# Fitting a nanobody to a muconolactone isomerase domain

A protein surface that mixes charged and nonpolar groups poses a double problem. A binder must cover the greasy patches closely while giving hydrogen-bond partners to any polar atoms it cuts off from water. The site here, on a muconolactone isomerase domain-containing protein from Mesorhizobium, was such a surface, with lysines and aspartates among phenylalanine, leucine and proline side chains.

Target sequence: MQFFALLTRNTEKFTDADFAPLLPGEAEQRRTLYAEGAVRQVWNRGDIPGSGMMFEARSDADVRGHLATLPLIKAGMMDISAIVPLNPYPGFGPKR

Starting nanobody (VHH): EVQLVESGGGVVQPGGSLRLSCAASGFSISSYVLYWYRQAAGIERELIASINPDGDAAYVDSVKGRFTISRDNSENTMYLQMNSLRAEDTGLYYCAALQVVNGRSSLGKTYWGQGTLVTVSS

Predicted structure:
Amino acid sequence: MQFFALLTRNTEKFTDADFAPLLPGEAEQRRTLYAEGAVRQVWNRGDIPGSGMMFEARSDADVRGHLATLPLIKAGMMDISAIVPLNPYPGFGPKR
Amino acid sequence: EVQLVESGGGVVQPGGSLRLSCAASGFSISSYVLYWYRQAAGIERELIASINPDGDAAYVDSVKGRFTISRDNSENTMYLQMNSLRAEDTGLYYCAALQVVNGRSSLGKTYWGQGTLVTVSS
Repeated sequence: MQFFALLTRNTEKFTDADFAPLLPGEAEQRRTLYAEGAVRQVWNRGDIPGSGMMFEARSDADVRGHLATLPLIKAGMMDISAIVPLNPYPGFGPKR
Repeated sequence: EVQLVESGGGVVQPGGSLRLSCAASGFSISSYVLYWYRQAAGIERELIASINPDGDAAYVDSVKGRFTISRDNSENTMYLQMNSLRAEDTGLYYCAALQVVNGRSSLGKTYWGQGTLVTVSS
């Protein structure tokens, strides 16, 4: 089952200097989730500082469990704005 | 009134250990993300460790494996166990607390302690 997670960096409370030392560990943990098949795609947000992440997971709670392993989430430096379950789009199926 | 008070700083030789405490009063730490920052002379204050309400910790690379952050909500206190101390760990150590409001840390208030001095010298 697929979920889209929308994440926002807490730039009102933390400076670039606060984020910078955690970013290598954040990238490494995101790589781990990708290698395990939990995360299928990651984007940087184009509107505000943050991320979009596509999950293969069993439930909302499973997605939240994966997100809880991220250093920025652990540090309160990133908030979960939304987790949206996604169903297959039927319009690309066989004609008729 | 709200206070965070650090203690446990002191002078220690390289390779030594210290345990810092951060005691909170005027609020319960149970719903707060807690932080240790340090500031060396002539350098901007840097975040070194955090621990969230669920007990999940995050560390910057320079302290991973040497420092351990922990919390005891029943004593309203946070700790930093510092092992294998190096001269570059010398500085003023501050605790901070950020309230989690409706599952979001961006909406909460931040409180700061006054700092405790750690000196690592031979």

Nothing was measured in a lab: every structure was computed, and each effect was judged from how a prediction model rated the interface. Each variant was built on and compared with the baseline, the best design up to that point. Residues are numbered sequentially along each chain, without an antibody scheme, and belong to the binder unless marked as the target's.

## 1. S50E

S50E in CDR2 made a far poorer predicted binder. The serine had rested against target A75, and with glutamate there the nanobody could not be placed reliably. A long, charged side chain probably fitted badly against this small nonpolar residue.

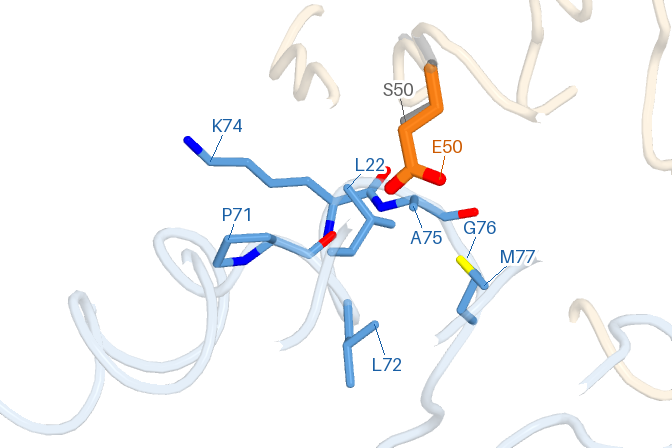
S50E overlaid on the baseline pose near target P71, K74 and A75, with the old side chain gray, the new one orange and target residues blue. These views use one predicted model apiece and draw its polar contacts as dashes; the text follows the consensus of the predictions, so the two can differ.

## 2. R104L

With R104L in CDR3, predicted affinity decreased sharply. Arginine had lain against target D79, whereas the leucine variant had no dependable binding mode. Leucine offers neither positive charge nor side-chain hydrogen bonds, a likely drawback beside an aspartate.

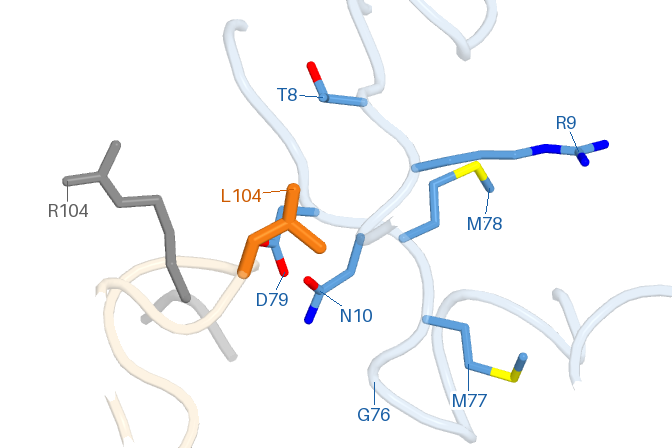
R104L laid onto the baseline pose, with target R9, N10 and D79.

## 3. D56N

The CDR2 mutation D56N was predicted to be very harmful. Aspartate had contacted target K74, and its replacement left the docking uncertain. Asparagine has nearly the same shape but no charge, which suggests that attraction to the lysine mattered.

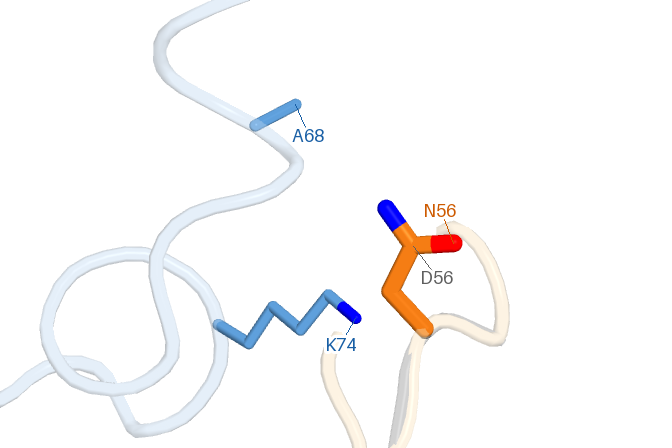
D56N superimposed on the baseline pose beside target A68 and K74.

## 4. S105G

S105G in CDR3 greatly underperformed in silico. Serine had hydrogen-bonded to target N10, D79 and the backbone of target G76, while the glycine variant gave no trustworthy complex. Removing the hydroxyl probably broke up this network and may also have loosened the loop.

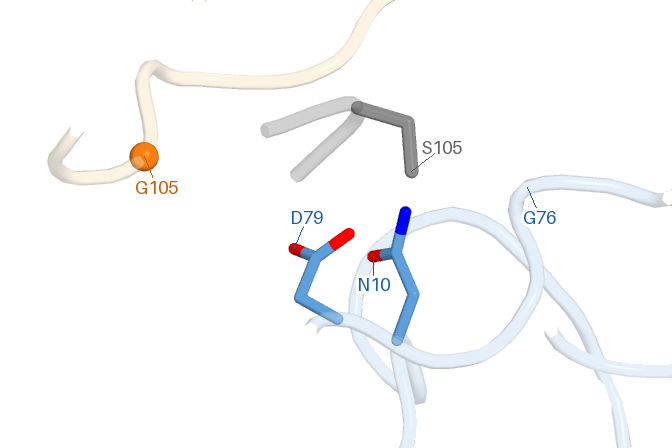
S105G on the baseline pose, among target N10, G76 and D79.

## 5. Y35M+S106Q

Together, Y35M+S106Q caused a large decrease in predicted affinity. In CDR1, Y35 had pressed against target F14 and A75 and hydrogen-bonded to the latter's backbone, while S106 in CDR3 had bonded to target D79. No convincing arrangement emerged for the variant, and the damage could not be assigned to either mutation alone.

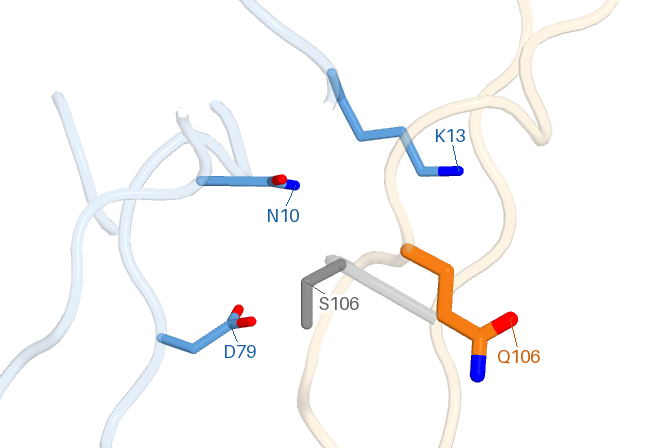
S106Q overlaid on the baseline pose near target N10, K13 and D79.

## 6. T110K

T110K in CDR3 outperformed the baseline in silico and was carried forward. Threonine had only grazed target K13, but lysine hydrogen-bonded to that residue's backbone and lay against target F14. Elsewhere, Y37 gained contact with target D18. Lysine's reach plausibly helped, since its amine could find a backbone carbonyl even on a residue of like charge.

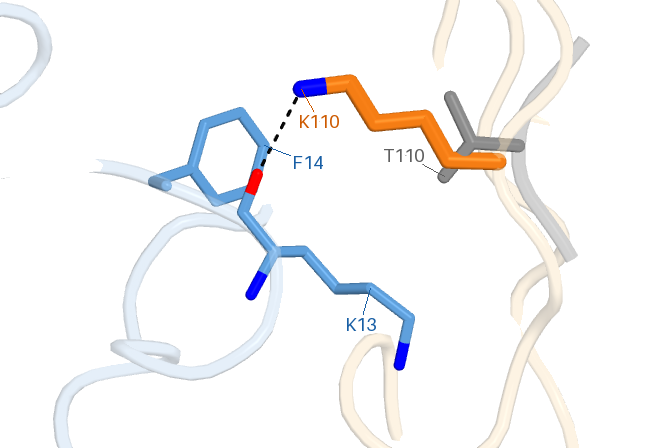
T110K beside target K13 and F14.

## 7. A57W

A57W in CDR2 was predicted to be harmless, but brought no gain and was not kept. Alanine and tryptophan alike merely brushed target K74, so the added bulk probably pointed away from the interface.

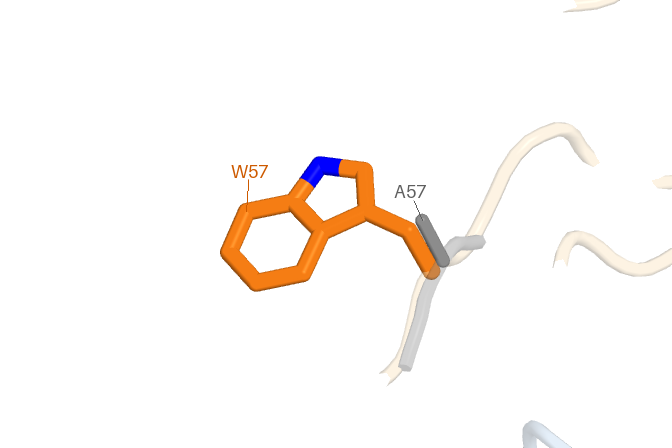
A57W, with no target residue close enough to be drawn.

## 8. G55S+S105T

Predicted affinity increased with G55S+S105T, and both mutations joined the baseline. Position 55 in CDR2 had no lasting target contact before or after. T105 kept the serine's bonds and added one from its backbone to target N10, although Y37, L47 and K110 lost contact with target D18, M77 and F14, respectively. Threonine's branch may have steadied the loop while preserving the hydroxyl, but an indirect effect of G55S was also possible.

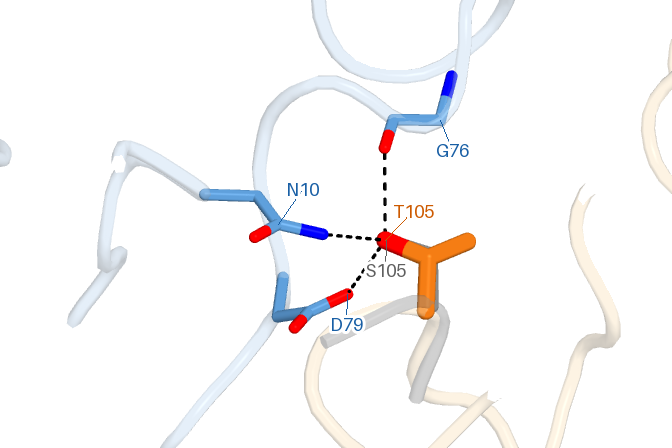
S105T among target N10, G76 and D79.

## 9. G108Y

The CDR3 variant G108Y was a poorer predicted binder. Its backbone hydrogen bond to target K13 survived, G103 and R104 gained bonds to the backbone of target I80, and K110 settled against target K13. These contacts did not explain the decline, though the loop may have needed glycine's conformational freedom.

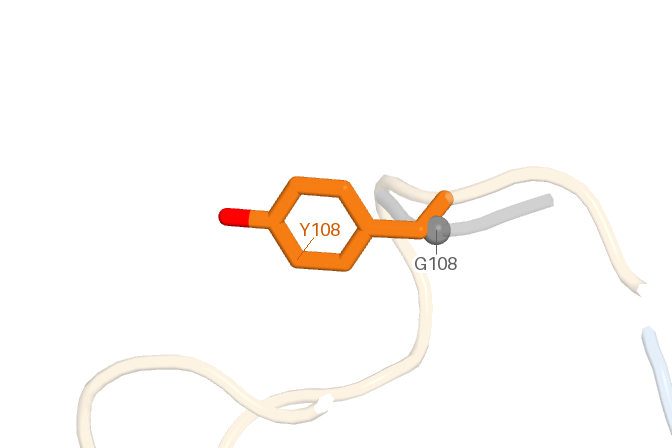
G108Y, with no target residue within drawing distance.

## 10. A58V

A58V in CDR2 was predicted to be helpful and entered the baseline. Alanine had scarcely reached target P71 and K74, whereas valine nestled against both and against target L22. L47 also regained target M77, and K110 leaned on target K13. The extra methyl groups likely filled a nonpolar hollow bordered by leucine, proline and the lysine's hydrocarbon stem.

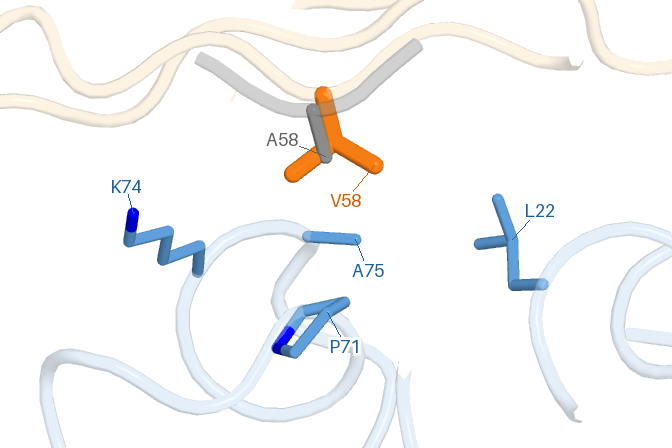
A58V with target L22, P71, K74 and A75.

## 11. D56R

D56R underperformed by a wide margin in silico. Arginine kept only a glancing contact with target K74. V58 also lost target L22, and R104 lost both target D79 and a hydrogen bond to the backbone of target S81. Taken with D56N, this pointed to a preference for negative charge beside the lysine.

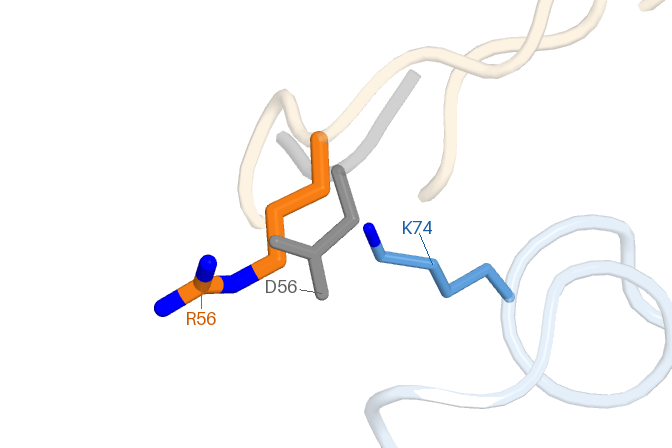
D56R next to target K74.

## 12. N52L+G108A

The pair N52L+G108A gave a much poorer predicted binder. In CDR2, leucine pressed on target K74, which asparagine had only skimmed, and D56 lost its contact with that lysine. A108 retained the backbone bond to target K13. Leucine may have displaced a useful partner, but losing glycine could also have contributed.

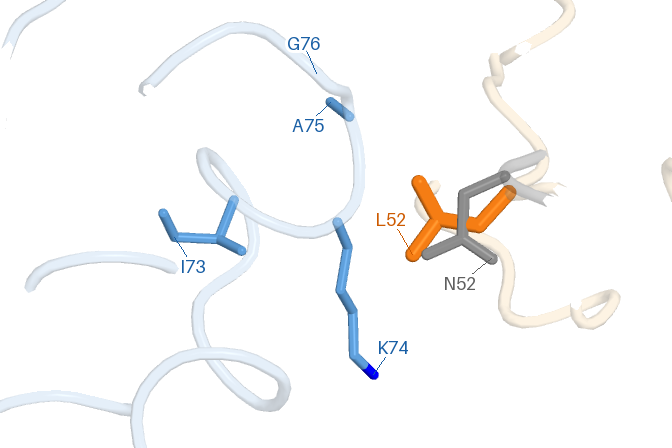
N52L near target I73, K74, A75 and G76.

## 13. Y59Q+L98I

Predicted affinity decreased with Y59Q+L98I. Position 59 in CDR2 gave up a faint contact with target L22. In CDR3, isoleucine touched target K13 and F14 as leucine had, but K110 no longer rested against target K13. These modest changes did not reveal which mutation was responsible.

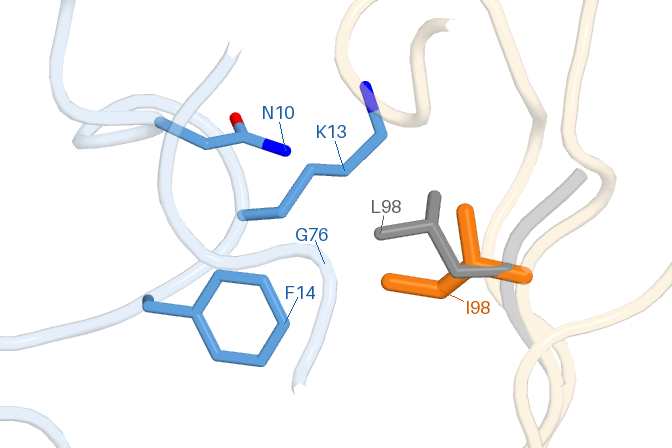
L98I beside target N10, K13, F14 and G76.

## 14. Y35D+L98I

Y35D+L98I was predicted to be severely harmful. Both original residues had contacted target F14, and the variant could not be docked with any certainty. Because L98I had been compatible with a defined complex in the previous variant, suspicion fell on Y35D, which put a charge against nonpolar target F14 and A75. It was not tested alone, however.

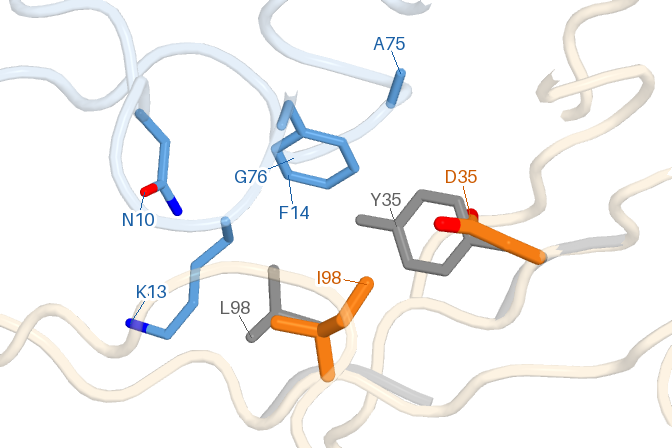
Y35D+L98I laid onto the baseline pose near target K13, F14 and A75.

## 15. S106H

S106H left predicted affinity essentially unchanged, and serine stayed. Histidine preserved the backbone hydrogen bonds to target K13 and D79, as well as the side-chain bond to that aspartate. The position apparently had room for a larger residue that could make the same bonds.

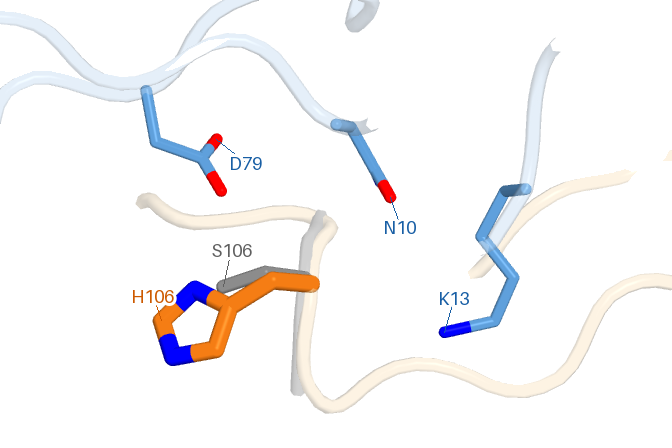
S106H with target N10, K13 and D79.

## 16. Y35F

Y35F performed about as well as the baseline in silico and was not adopted. The ring still covered target F14 and A75, without the hydrogen bond to the alanine's backbone. V33 gained contact with target A75, while L47 lost target M77. The ring thus seemed more important than the hydroxyl, consistent with the poor showing of the pairs containing Y35M or Y35D.

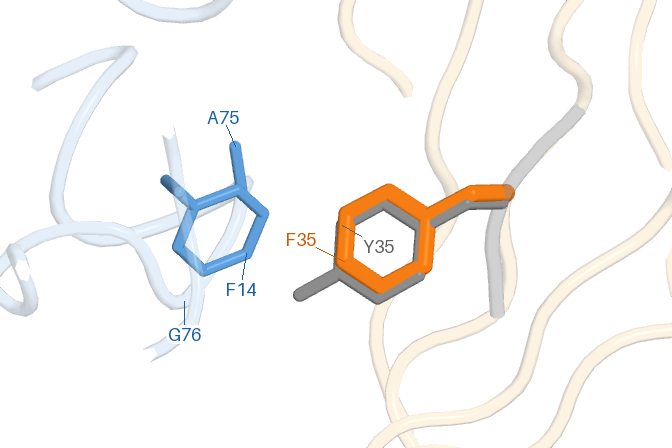
Y35F beside target F14, A75 and G76.

## 17. V33E+N52H

With V33E+N52H, spanning CDR1 and CDR2, predicted affinity decreased steeply. Before and after, position 33 lightly touched target K74, A75 and G76, and position 52 just reached target K74, so the contacts offered no explanation. One possibility is that the glutamate's charge was partly buried without a partner.

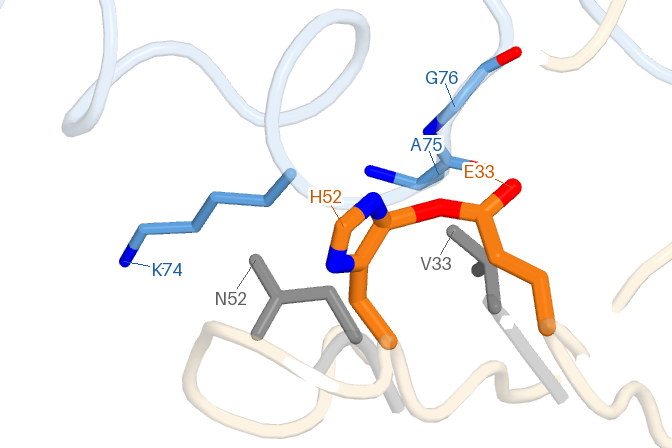
V33E+N52H near target K74, A75 and G76.

## 18. L98D

L98D underperformed in silico. Aspartate formed a salt bridge with target K13 but gave up leucine's contact with target F14. Nearby, T105 lost its side-chain bond to target D79, and a backbone bond to target K13 shifted from S106 to T105. The new ion pair apparently did not repay the lost nonpolar contact and the disturbed network.

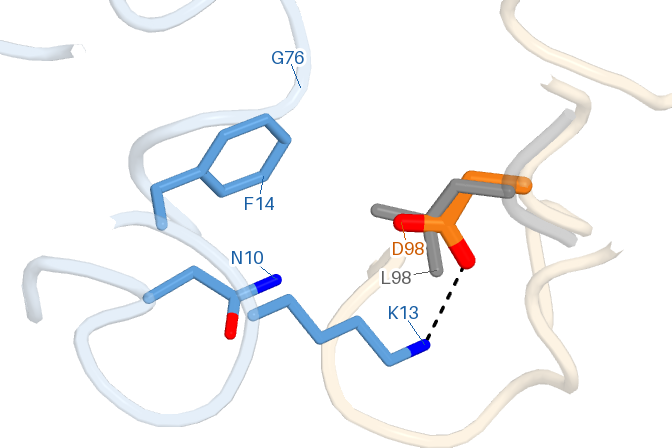
L98D among target N10, K13, F14 and G76.

## 19. V58L+T105S

V58L+T105S was a poorer predicted binder than the baseline. Leucine kept target P71 but lost target L22 and K74, suggesting that it fitted the hollow less well than valine. Serine retained threonine's hydrogen bonds and added a backbone bond to target N10. Y37 and K110 gained contact with target D18 and F14, while L47 lost target M77 and R104 lost its bond to target S81. Either mutation could have caused the decline.

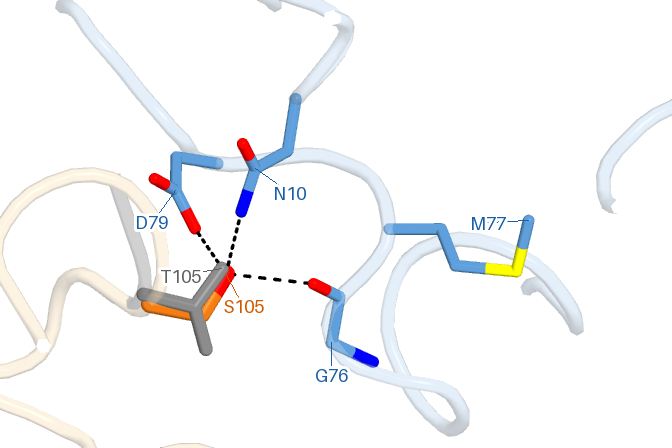
T105S with target N10, G76, M77 and D79.

## What this target wants from a binder

The best design was variant 10, which carried G55S+A58V+S105T+T110K. It was a far better predicted binder than the start, and its interface was modelled with confidence.

Final sequence: EVQLVESGGGVVQPGGSLRLSCAASGFSISSYVLYWYRQAAGIERELIASINPDSDAVYVDSVKGRFTISRDNSENTMYLQMNSLRAEDTGLYYCAALQVVNGRTSLGKKYWGQGTLVTVSS

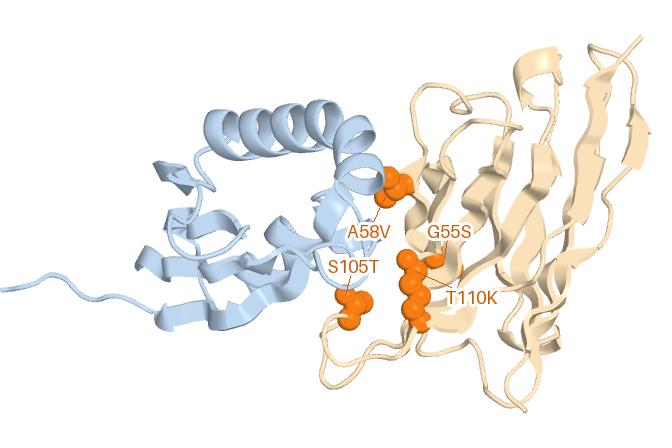
The whole final complex, with the target pale blue, the binder pale orange and side chains that differ from the start as orange spheres.

On the nonpolar parts of the site, the predictions favored closely fitted side chains: an aromatic ring at 35 against target F14 and A75, leucine at 98 against target K13 and F14, and valine at 58 among target L22, P71 and K74. A small serine at 50 suited target A75, and framework residues L47 and V60 extended the contact to target M77 and P21.

On the polar parts, they favored aspartate at 56 beside target K74, arginine at 104 beside target D79, and lysine at 110 reaching the backbone of target K13. Position 105 called for a hydroxyl to link target N10, G76 and D79, supplied by threonine in the best design. Serine or histidine served at 106, and glycine was preferred at 108.

The predictions argued against neutralizing or reversing the charge at 56, and against acidic residues at 50 or 98. Paired mutations raised the same doubt about acids at 33 and 35, and about replacing N52. An added contact or salt bridge did not ensure higher predicted affinity, so each had to be weighed against what it displaced.